The starting design is a 64-residue minibinder that lays its first helix and a long C-terminal loop against its target, a pyridoxamine 5'-phosphate oxidase putative domain-containing protein from unclassified Oscillospiraceae. The target sequence may represent a single domain. All structures and binding effects described here are inferred by computation, not observed in experiments.

Target: MAFSISPEAAQAIRDKESVKIVATIGKEGIPHAAVKDSLKVLDDGTLAFYELLETSQTQKNLVYSIWFNKYVSVTVVTKDGRSYQLKGIPRRAVVAGRRFLKAYEEVQRTLGPDADLSAIWLIRPELEREGTYRVRREEEEALHPYELHVDRIAKEEYR

Starting design: SEEEKEFERTYQKMLEPERILREATKKLGLDPDNPKLKKTIEEAKEKLEELGPKHPFEVKDPNE

The two are predicted to dock like this:
Amino acid sequence: MAFSISPEAAQAIRDKESVKIVATIGKEGIPHAAVKDSLKVLDDGTLAFYELLETSQTQKNLVYSIWFNKYVSVTVVTKDGRSYQLKGIPRRAVVAGRRFLKAYEEVQRTLGPDADLSAIWLIRPELEREGTYRVRREEEEALHPYELHVDRIAKEEYR
Amino acid sequence: SEEEKEFERTYQKMLEPERILREATKKLGLDPDNPKLKKTIEEAKEKLEELGPKHPFEVKDPNE
Repeated sequence: MAFSISPEAAQAIRDKESVKIVATIGKEGIPHAAVKDSLKVLDDGTLAFYELLETSQTQKNLVYSIWFNKYVSVTVVTKDGRSYQLKGIPRRAVVAGRRFLKAYEEVQRTLGPDADLSAIWLIRPELEREGTYRVRREEEEALHPYELHVDRIAKEEYR
Repeated sequence: SEEEKEFERTYQKMLEPERILREATKKLGLDPDNPKLKKTIEEAKEKLEELGPKHPFEVKDPNE
């Protein structure tokens, strides 16, 4: 139960103009980041995307992440500059059954008869961070207000 | 490490049955009652299950 992504982040993911990036690492420890245009939020809050390439480094890194319980990061940036970072551990890849077949048919309808589907990747988000500079700036100022900073300096003597 | 070596061995072993499973699933969409495809799918699922609990591939959507 517990965690759910904010309505703002979910709306940013659903916006087709947003850039949606999945960042992963594998056993070599080298970061890999790729645009996953199909990223969506399912009704239960799970993140899903269609991996189209069997040889995808993202896909191998996701298998590694499940095996070793590693976080992946999903970044969403809207056209108007809002930014959200979601982190979670991938839980499974759907590669058969009705869900896979329906998605395969959708990929072919949307991208043409030569398009392929390798997997539907499911990621349960566990953490969300606001990434928009102006929002982060305001948050930082609330934690370290100028008055508290000046107050610490003034207290050295008789203040 | 021993677990990283086990990962590599298991990863290599799952590639072929996973590919077979995906390809048979796509073909079954075009020929839904084909018993040979259904058998191929079941055999690929069994090979993946033999690899143990850490393989990531869900062979049936639990919500179906």

Near the beginning of the binder's first helix, Phe7 rests against the target's Val63, Tyr64, Trp67 and Phe68. Farther along, the binder's Arg22 and Lys26 form salt bridges with the target's Glu54 and Asp116. The binder's loop runs beside a target strand, where Pro56 and Glu58 make backbone hydrogen bonds to the target's Ala93.

Each variant is built on the template, meaning the best design so far, and compared with it. Substitutions are always in the binder.

What happens with leucine in place of Asn63?

Prediction: Binding is essentially unchanged. The binder's Asn63, near the end of the loop, only grazes the target's Arg99, and leucine finds no lasting partner. Little seems to depend on this side chain, and the starting design remains the template.

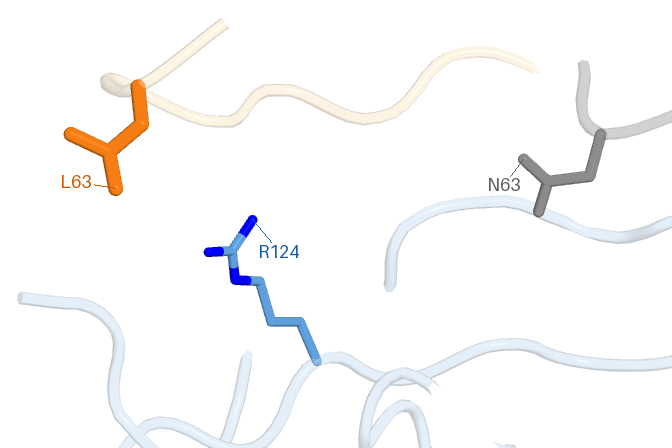
Leucine in place of Asn63 near the target's Arg124, with the old binder overlaid on the new pose, the old side chain gray, the new one orange and the target blue. In every panel, a dashed line is a polar contact in that particular model; the description keeps to bonds found in a majority of the models.

What does isoleucine in place of Thr40 do?

Prediction: The variant ranks about level with the template and is not kept. Position 40 is in the binder's second helix, and neither the polar threonine nor the hydrophobic isoleucine engages the target.

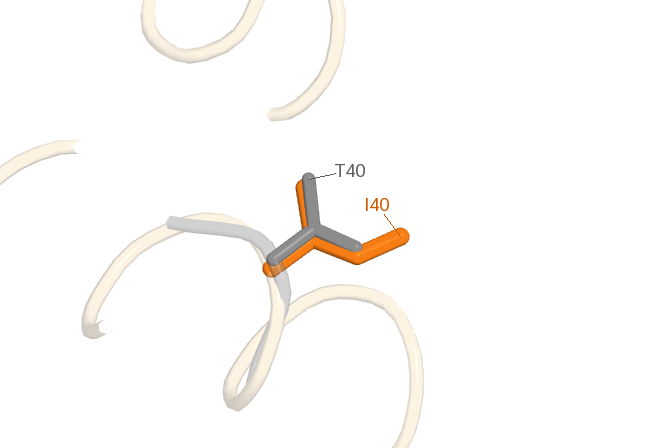
Isoleucine in place of Thr40, with no target residue near enough to draw.

How does aspartate in place of Glu6 fare?

Prediction: The calculation has no clear preference, so the template stays. The binder's Glu6 leans on the target's Trp67, which aspartate, one carbon shorter, scarcely reaches. That contact appears to contribute little.

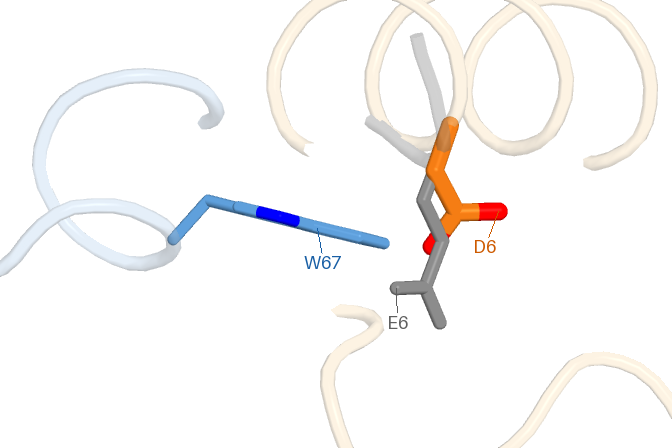
Aspartate in place of Glu6, beside the target's Trp67.

What follows from leucine in place of Glu4, glutamate in place of Pro35 and leucine in place of Asn63?

Prediction: The combination is favored by the calculation and becomes the template. The binder's Glu4 lay against the target's Phe68; leucine keeps that contact and also reaches the target's Lys27. A hydrophobic side chain plausibly suits an aromatic ring and the carbon chain of a lysine. Position 35 stays clear of the target, and position 63 still only brushes it. Leucine at 63 made no difference alone, but no variant separates the other two substitutions, so the gain belongs to the set.

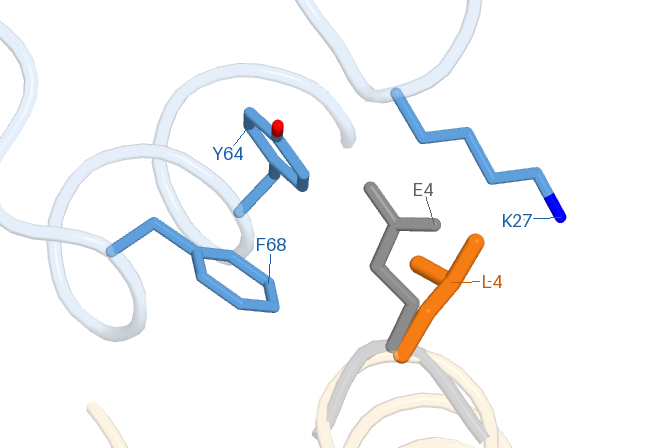
Leucine in place of Glu4, with the target's Lys27, Tyr64 and Phe68.

What about leucine in place of Glu3?

Prediction: This substitution is expected to hurt and is dropped. Both side chains touch the target's Phe68, so leucine gains no new partner. Farther along the helix, the binder's Arg19 loses its salt bridge to the target's Glu54. Glutamate's charge may help stabilize the helix's N-terminus, though the local contacts do not explain the decline.

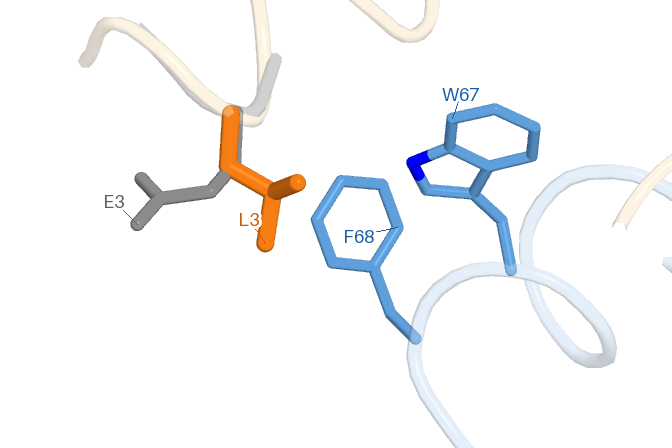
Leucine in place of Glu3, with the target's Trp67 and Phe68.

What is the effect of alanine in place of Ile41?

Prediction: The variant ranks higher and is carried forward as the template. Neither side chain, in the second helix, contacts the target. Elsewhere, the binder's Pro62 gains a backbone hydrogen bond to the target's Gly97, while the binder's Glu58 slips off the target's Arg92. The smaller residue may let the binder settle differently, but any such effect is indirect.

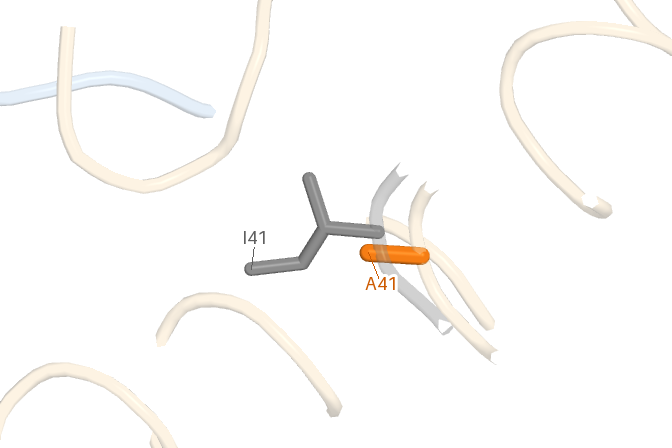
Alanine in place of Ile41, with no target residue close enough to show.

How do phenylalanine in place of Leu21, aspartate in place of Glu58 and asparagine in place of Glu64 fare together?

Prediction: Binding is greatly reduced, and the template stands. The binder's Leu21 sits against the target's Ala96. The larger phenylalanine also reaches the target's Val95, which the binder's Glu18 no longer touches, perhaps through crowding. Aspartate at 58 keeps the backbone bond to the target's Ala93 but loses touch with its Val94. Position 64 stays marginal, and the binder's Leu63 loses a hydrogen bond to the target's Arg98. No single substitution can be blamed.

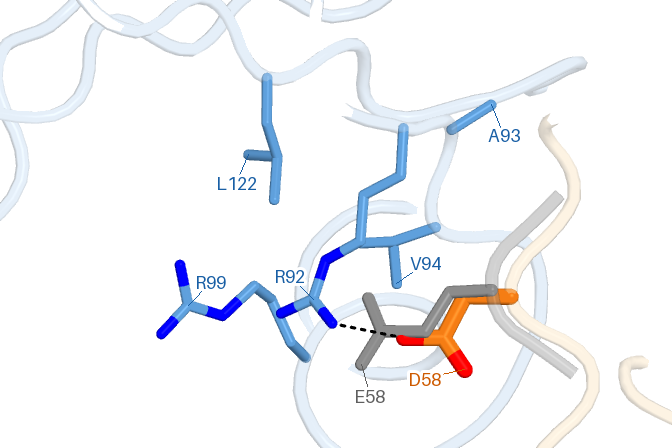
Aspartate in place of Glu58, with the target's Arg92, Ala93, Val94, Arg99 and Leu122.

What does tryptophan in place of Glu58 bring?

Prediction: It is disfavored by the calculation and set aside. Tryptophan retains glutamate's contacts with the target's Ala93 and Val94 and adds one with its Arg92. However, hydrogen bonds disappear between the binder's Pro62 and the target's Gly97, and between the binder's Lys26 and the target's Leu117. The bulky ring may shift the loop, and it removes a negative charge from an arginine-rich surface.

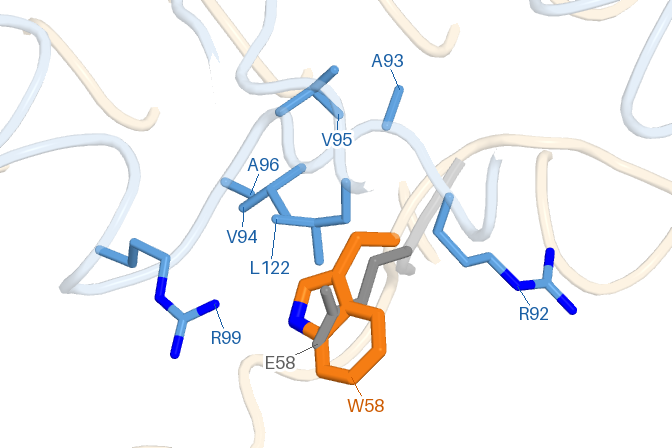
Tryptophan in place of Glu58, with the target's Arg92 through Ala96, Arg99 and Leu122.

How does the design respond to arginine in place of Met14?

Prediction: Arginine is predicted to weaken binding, so methionine stays. Both reach from the first helix to the target's Val63, but a charged group is probably a poorer neighbor for valine than a nonpolar methionine. The binder's Lys26 also loses its hydrogen bond to the backbone of the target's Leu117.

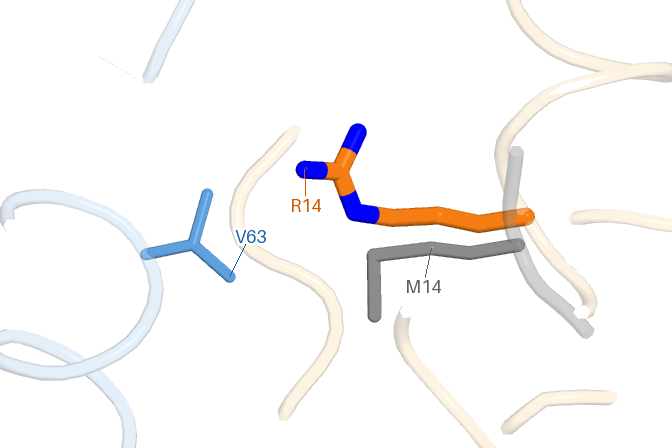
Arginine in place of Met14, beside the target's Val63.

What comes of glutamine in place of His55?

Prediction: Binding is improved, and this variant becomes the template. The binder's His55 only skims the target's Arg92, whereas Gln55 makes a hydrogen bond to it through its own backbone. The binder's Lys60 also settles against the target's Ala96 and Gly97. Since the new bond uses the main chain, glutamine probably helps by letting the loop lie more snugly along the target.

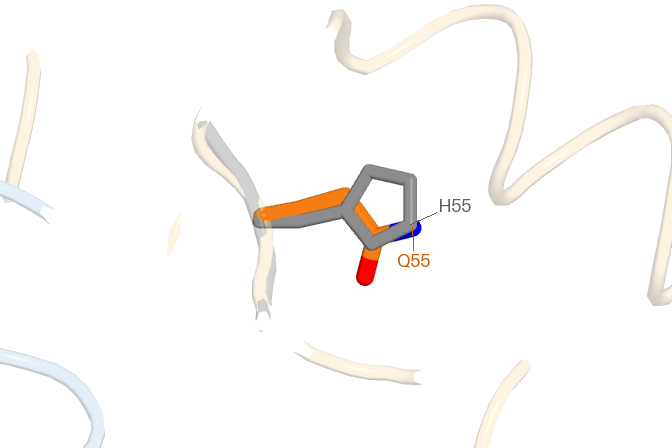
Glutamine in place of His55, with no target residues drawn.

What happens with valine in place of Phe7?

Prediction: The variant ranks lower and is not adopted. Phenylalanine spans the target's Val63, Tyr64, Trp67 and Phe68, while valine reaches only Trp67 and Phe68. The binder's Met14 also loses the target's Val63. A small branched side chain seems unable to cover this broad hydrophobic patch.

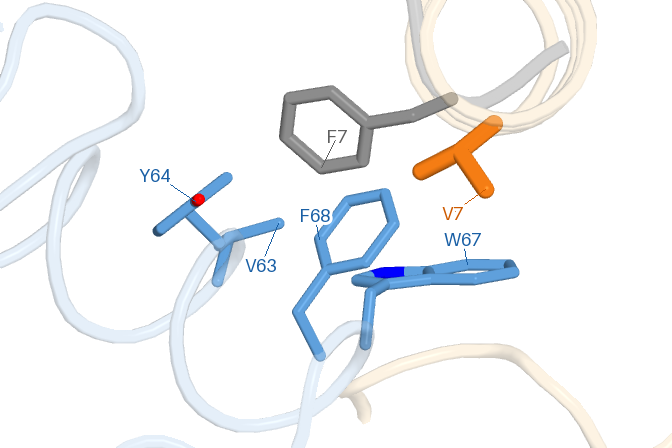
Valine in place of Phe7, with the target's Val63, Tyr64, Trp67 and Phe68.

What about glutamate in place of Arg9, lysine in place of Leu30 and alanine in place of Glu50?

Prediction: The calculation finds little difference, and the template is retained. None of these helical positions engages the target before or after. The binder's Gln55 loses its bond to the target's Arg92, but the binder's Glu58 gains a salt bridge to that arginine, and the changes may offset each other.

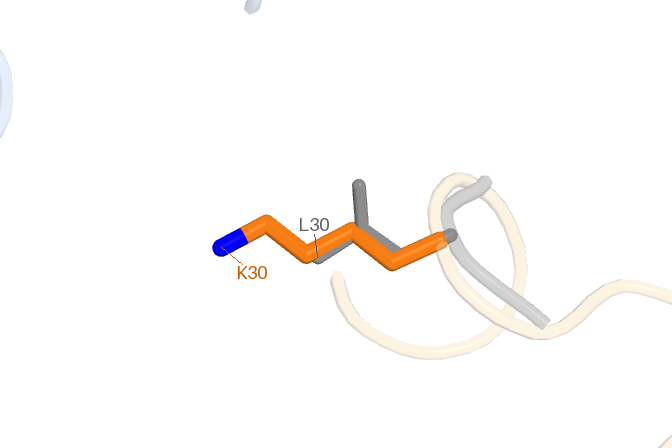
Lysine in place of Leu30, with no target residue within drawing distance.

What results from glycine in place of Met14, leucine in place of Glu18 and tyrosine in place of Arg19?

Prediction: The set is expected to hurt and is discarded. Glycine gives up the contact with the target's Val63 and tends to destabilize helices. Leucine at 18 keeps the contact with the target's Val95 and removes a negative charge near the target's Glu54, but tyrosine at 19 forfeits the salt bridge to that glutamate. The losses may outweigh any relief from repulsion, although the individual effects cannot be separated.

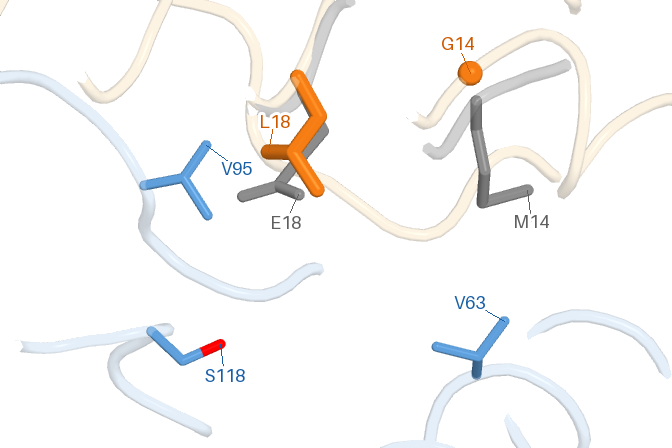
Leucine in place of Glu18 and glycine in place of Met14, with the target's Val63, Val95 and Ser118.

How do tyrosine in place of Phe7, glutamine in place of Met14 and phenylalanine in place of Leu21 act together?

Prediction: The variant ranks far lower, leaving the template as it is. Tyrosine keeps phenylalanine's partners but brings a polar hydroxyl to the hydrophobic patch. Glutamine lets go of the target's Val63, and phenylalanine at 21 again extends to its Val95. Meanwhile the binder's Pro56 loses the target's Ile66 and Trp121. Phe21 has now appeared in two sharply disfavored variants, which casts suspicion on it without isolating its effect.

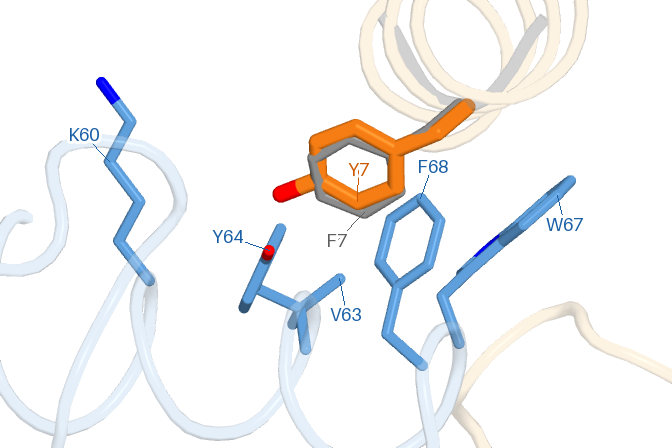
Tyrosine in place of Phe7, with the target's Lys60, Val63, Tyr64, Trp67 and Phe68.

What is the result of tyrosine in place of Phe7, arginine in place of Lys26 and glutamate in place of Lys60?

Prediction: Binding is reduced, and none of these is kept. Tyrosine again holds the same partners. Arginine at 26 preserves the salt bridge to the target's Asp116 but loses its Phe100. The binder's Glu60 gains a salt bridge to the target's Arg99 and backbone bonds to its Ala96 and Arg98, while the binder's Pro62 loses the bond to the target's Gly97. The new contacts do not yield a better design, and the cause of the decline is unresolved.

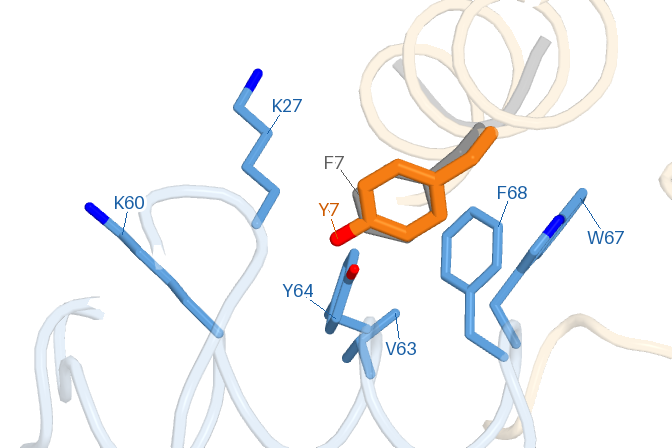
Tyrosine in place of Phe7, surrounded by the target's Lys27, Lys60, Val63, Tyr64, Trp67 and Phe68.

How does arginine in place of Glu58 fare?

Prediction: The calculation disfavors it, so glutamate remains. Arginine keeps the backbone bond to the target's Ala93 and gains contacts with its Arg92 and Leu122, but loses its Val94 and puts a positive charge near its Arg91. The binder's Lys60 also lifts off the target's Ala96 and Gly97. Repulsion may contribute, though charge cannot account for the decline in the earlier aspartate variant.

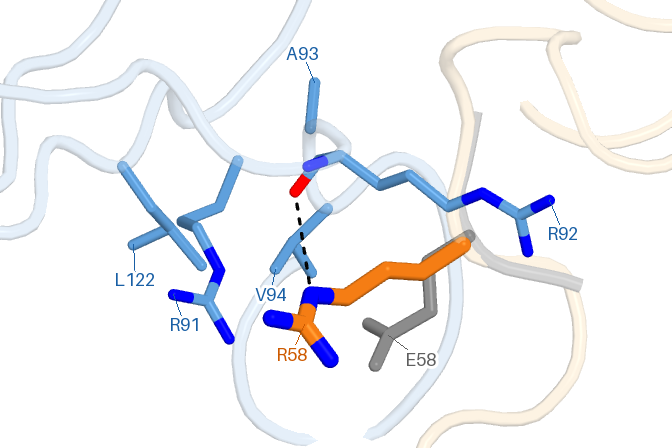
Arginine in place of Glu58, with the target's Arg91, Arg92, Ala93, Val94 and Leu122.

What does arginine in place of Phe57 do?

Prediction: It is predicted to weaken binding substantially and is rejected. The binder's Phe57 covers the target's Ala93 and Val95. Arginine keeps Ala93 but trades Val95 for the target's Gln59, and the binder's Gln55 loses its bond to the target's Arg92. The ring probably anchors the loop on a nonpolar surface that a flexible, charged side chain suits poorly.

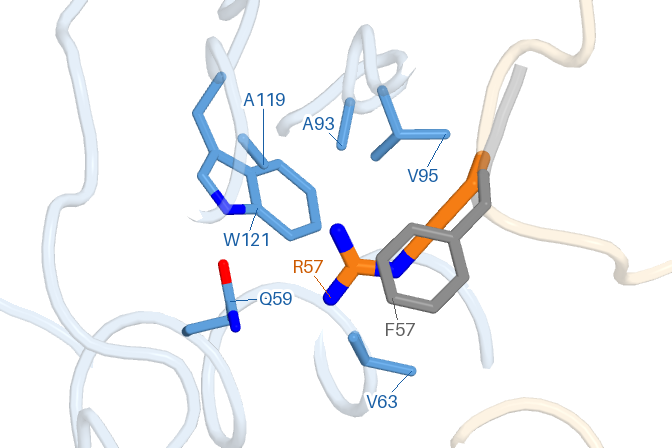
Arginine in place of Phe57, with the target's Gln59, Val63, Ala93, Val95, Ala119 and Trp121.

What happens with tyrosine in place of Lys26?

Prediction: The variant ranks lower, and lysine is retained. The binder's Lys26 lies along the target's Phe100 and Tyr104 while pairing with its Asp116. Tyrosine keeps Tyr104 and reaches the target's Gln108, but loses both Phe100 and the salt bridge. The arginine variant also lost Phe100, which suggests that lysine's fit may matter alongside its charge.

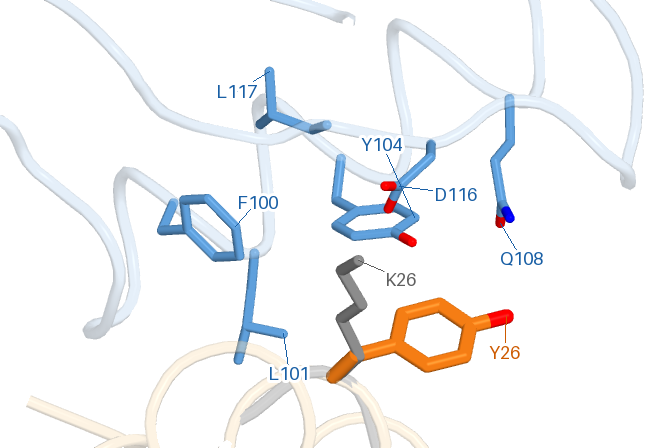
Tyrosine in place of Lys26, with the target's Phe100, Leu101, Tyr104, Gln108, Asp116 and Leu117.

The best design overall carries leucine in place of Glu4, glutamate in place of Pro35, alanine in place of Ile41, glutamine in place of His55 and leucine in place of Asn63. It ranks far higher than the starting design, and its interface is modelled with confidence.

Final design: SEELKEFERTYQKMLEPERILREATKKLGLDPDNEKLKKTAEEAKEKLEELGPKQPFEVKDPLE

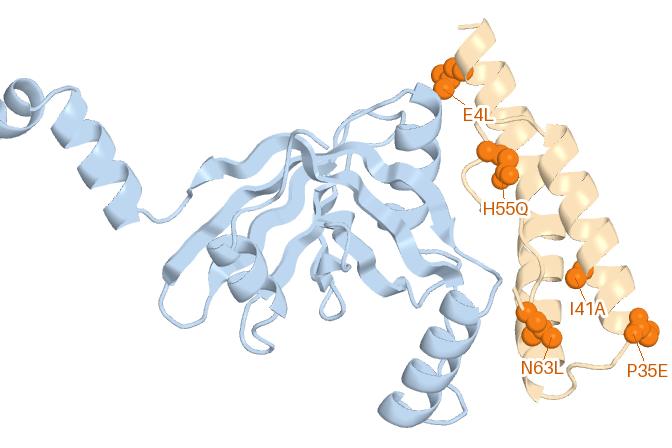
The final complex, with the target pale blue, the binder pale orange and the side chains that differ from the start as orange spheres.

For this target, the predictions favor hydrophobic anchors on both helix and loop. The binder's Phe7 covers the target's Val63, Tyr64, Trp67 and Phe68, with nonpolar Met14 nearby and Leu4 as part of a favored combination. The binder's Phe57 covers the target's Ala93 and Val95. Around these anchors, the favored designs answer the target's Glu54 with Arg19 and Arg22, and its Asp116 with Lys26.

The predictions also favor a loop that hydrogen bonds through its backbone along the target's Arg92 to Arg98, with glutamine at binder position 55, proline at 56 and glutamate at 58. Alanine at 41 is favored despite lying outside the interface.

They argue against a small side chain at binder position 7, arginine at 14 or, especially, 57, leucine at 3, tyrosine at 26, and tryptophan or arginine at 58. Phenylalanine at 21 and tyrosine at 7 call for caution, though both appear only in combinations. Extra contacts alone do not reliably improve predicted binding here.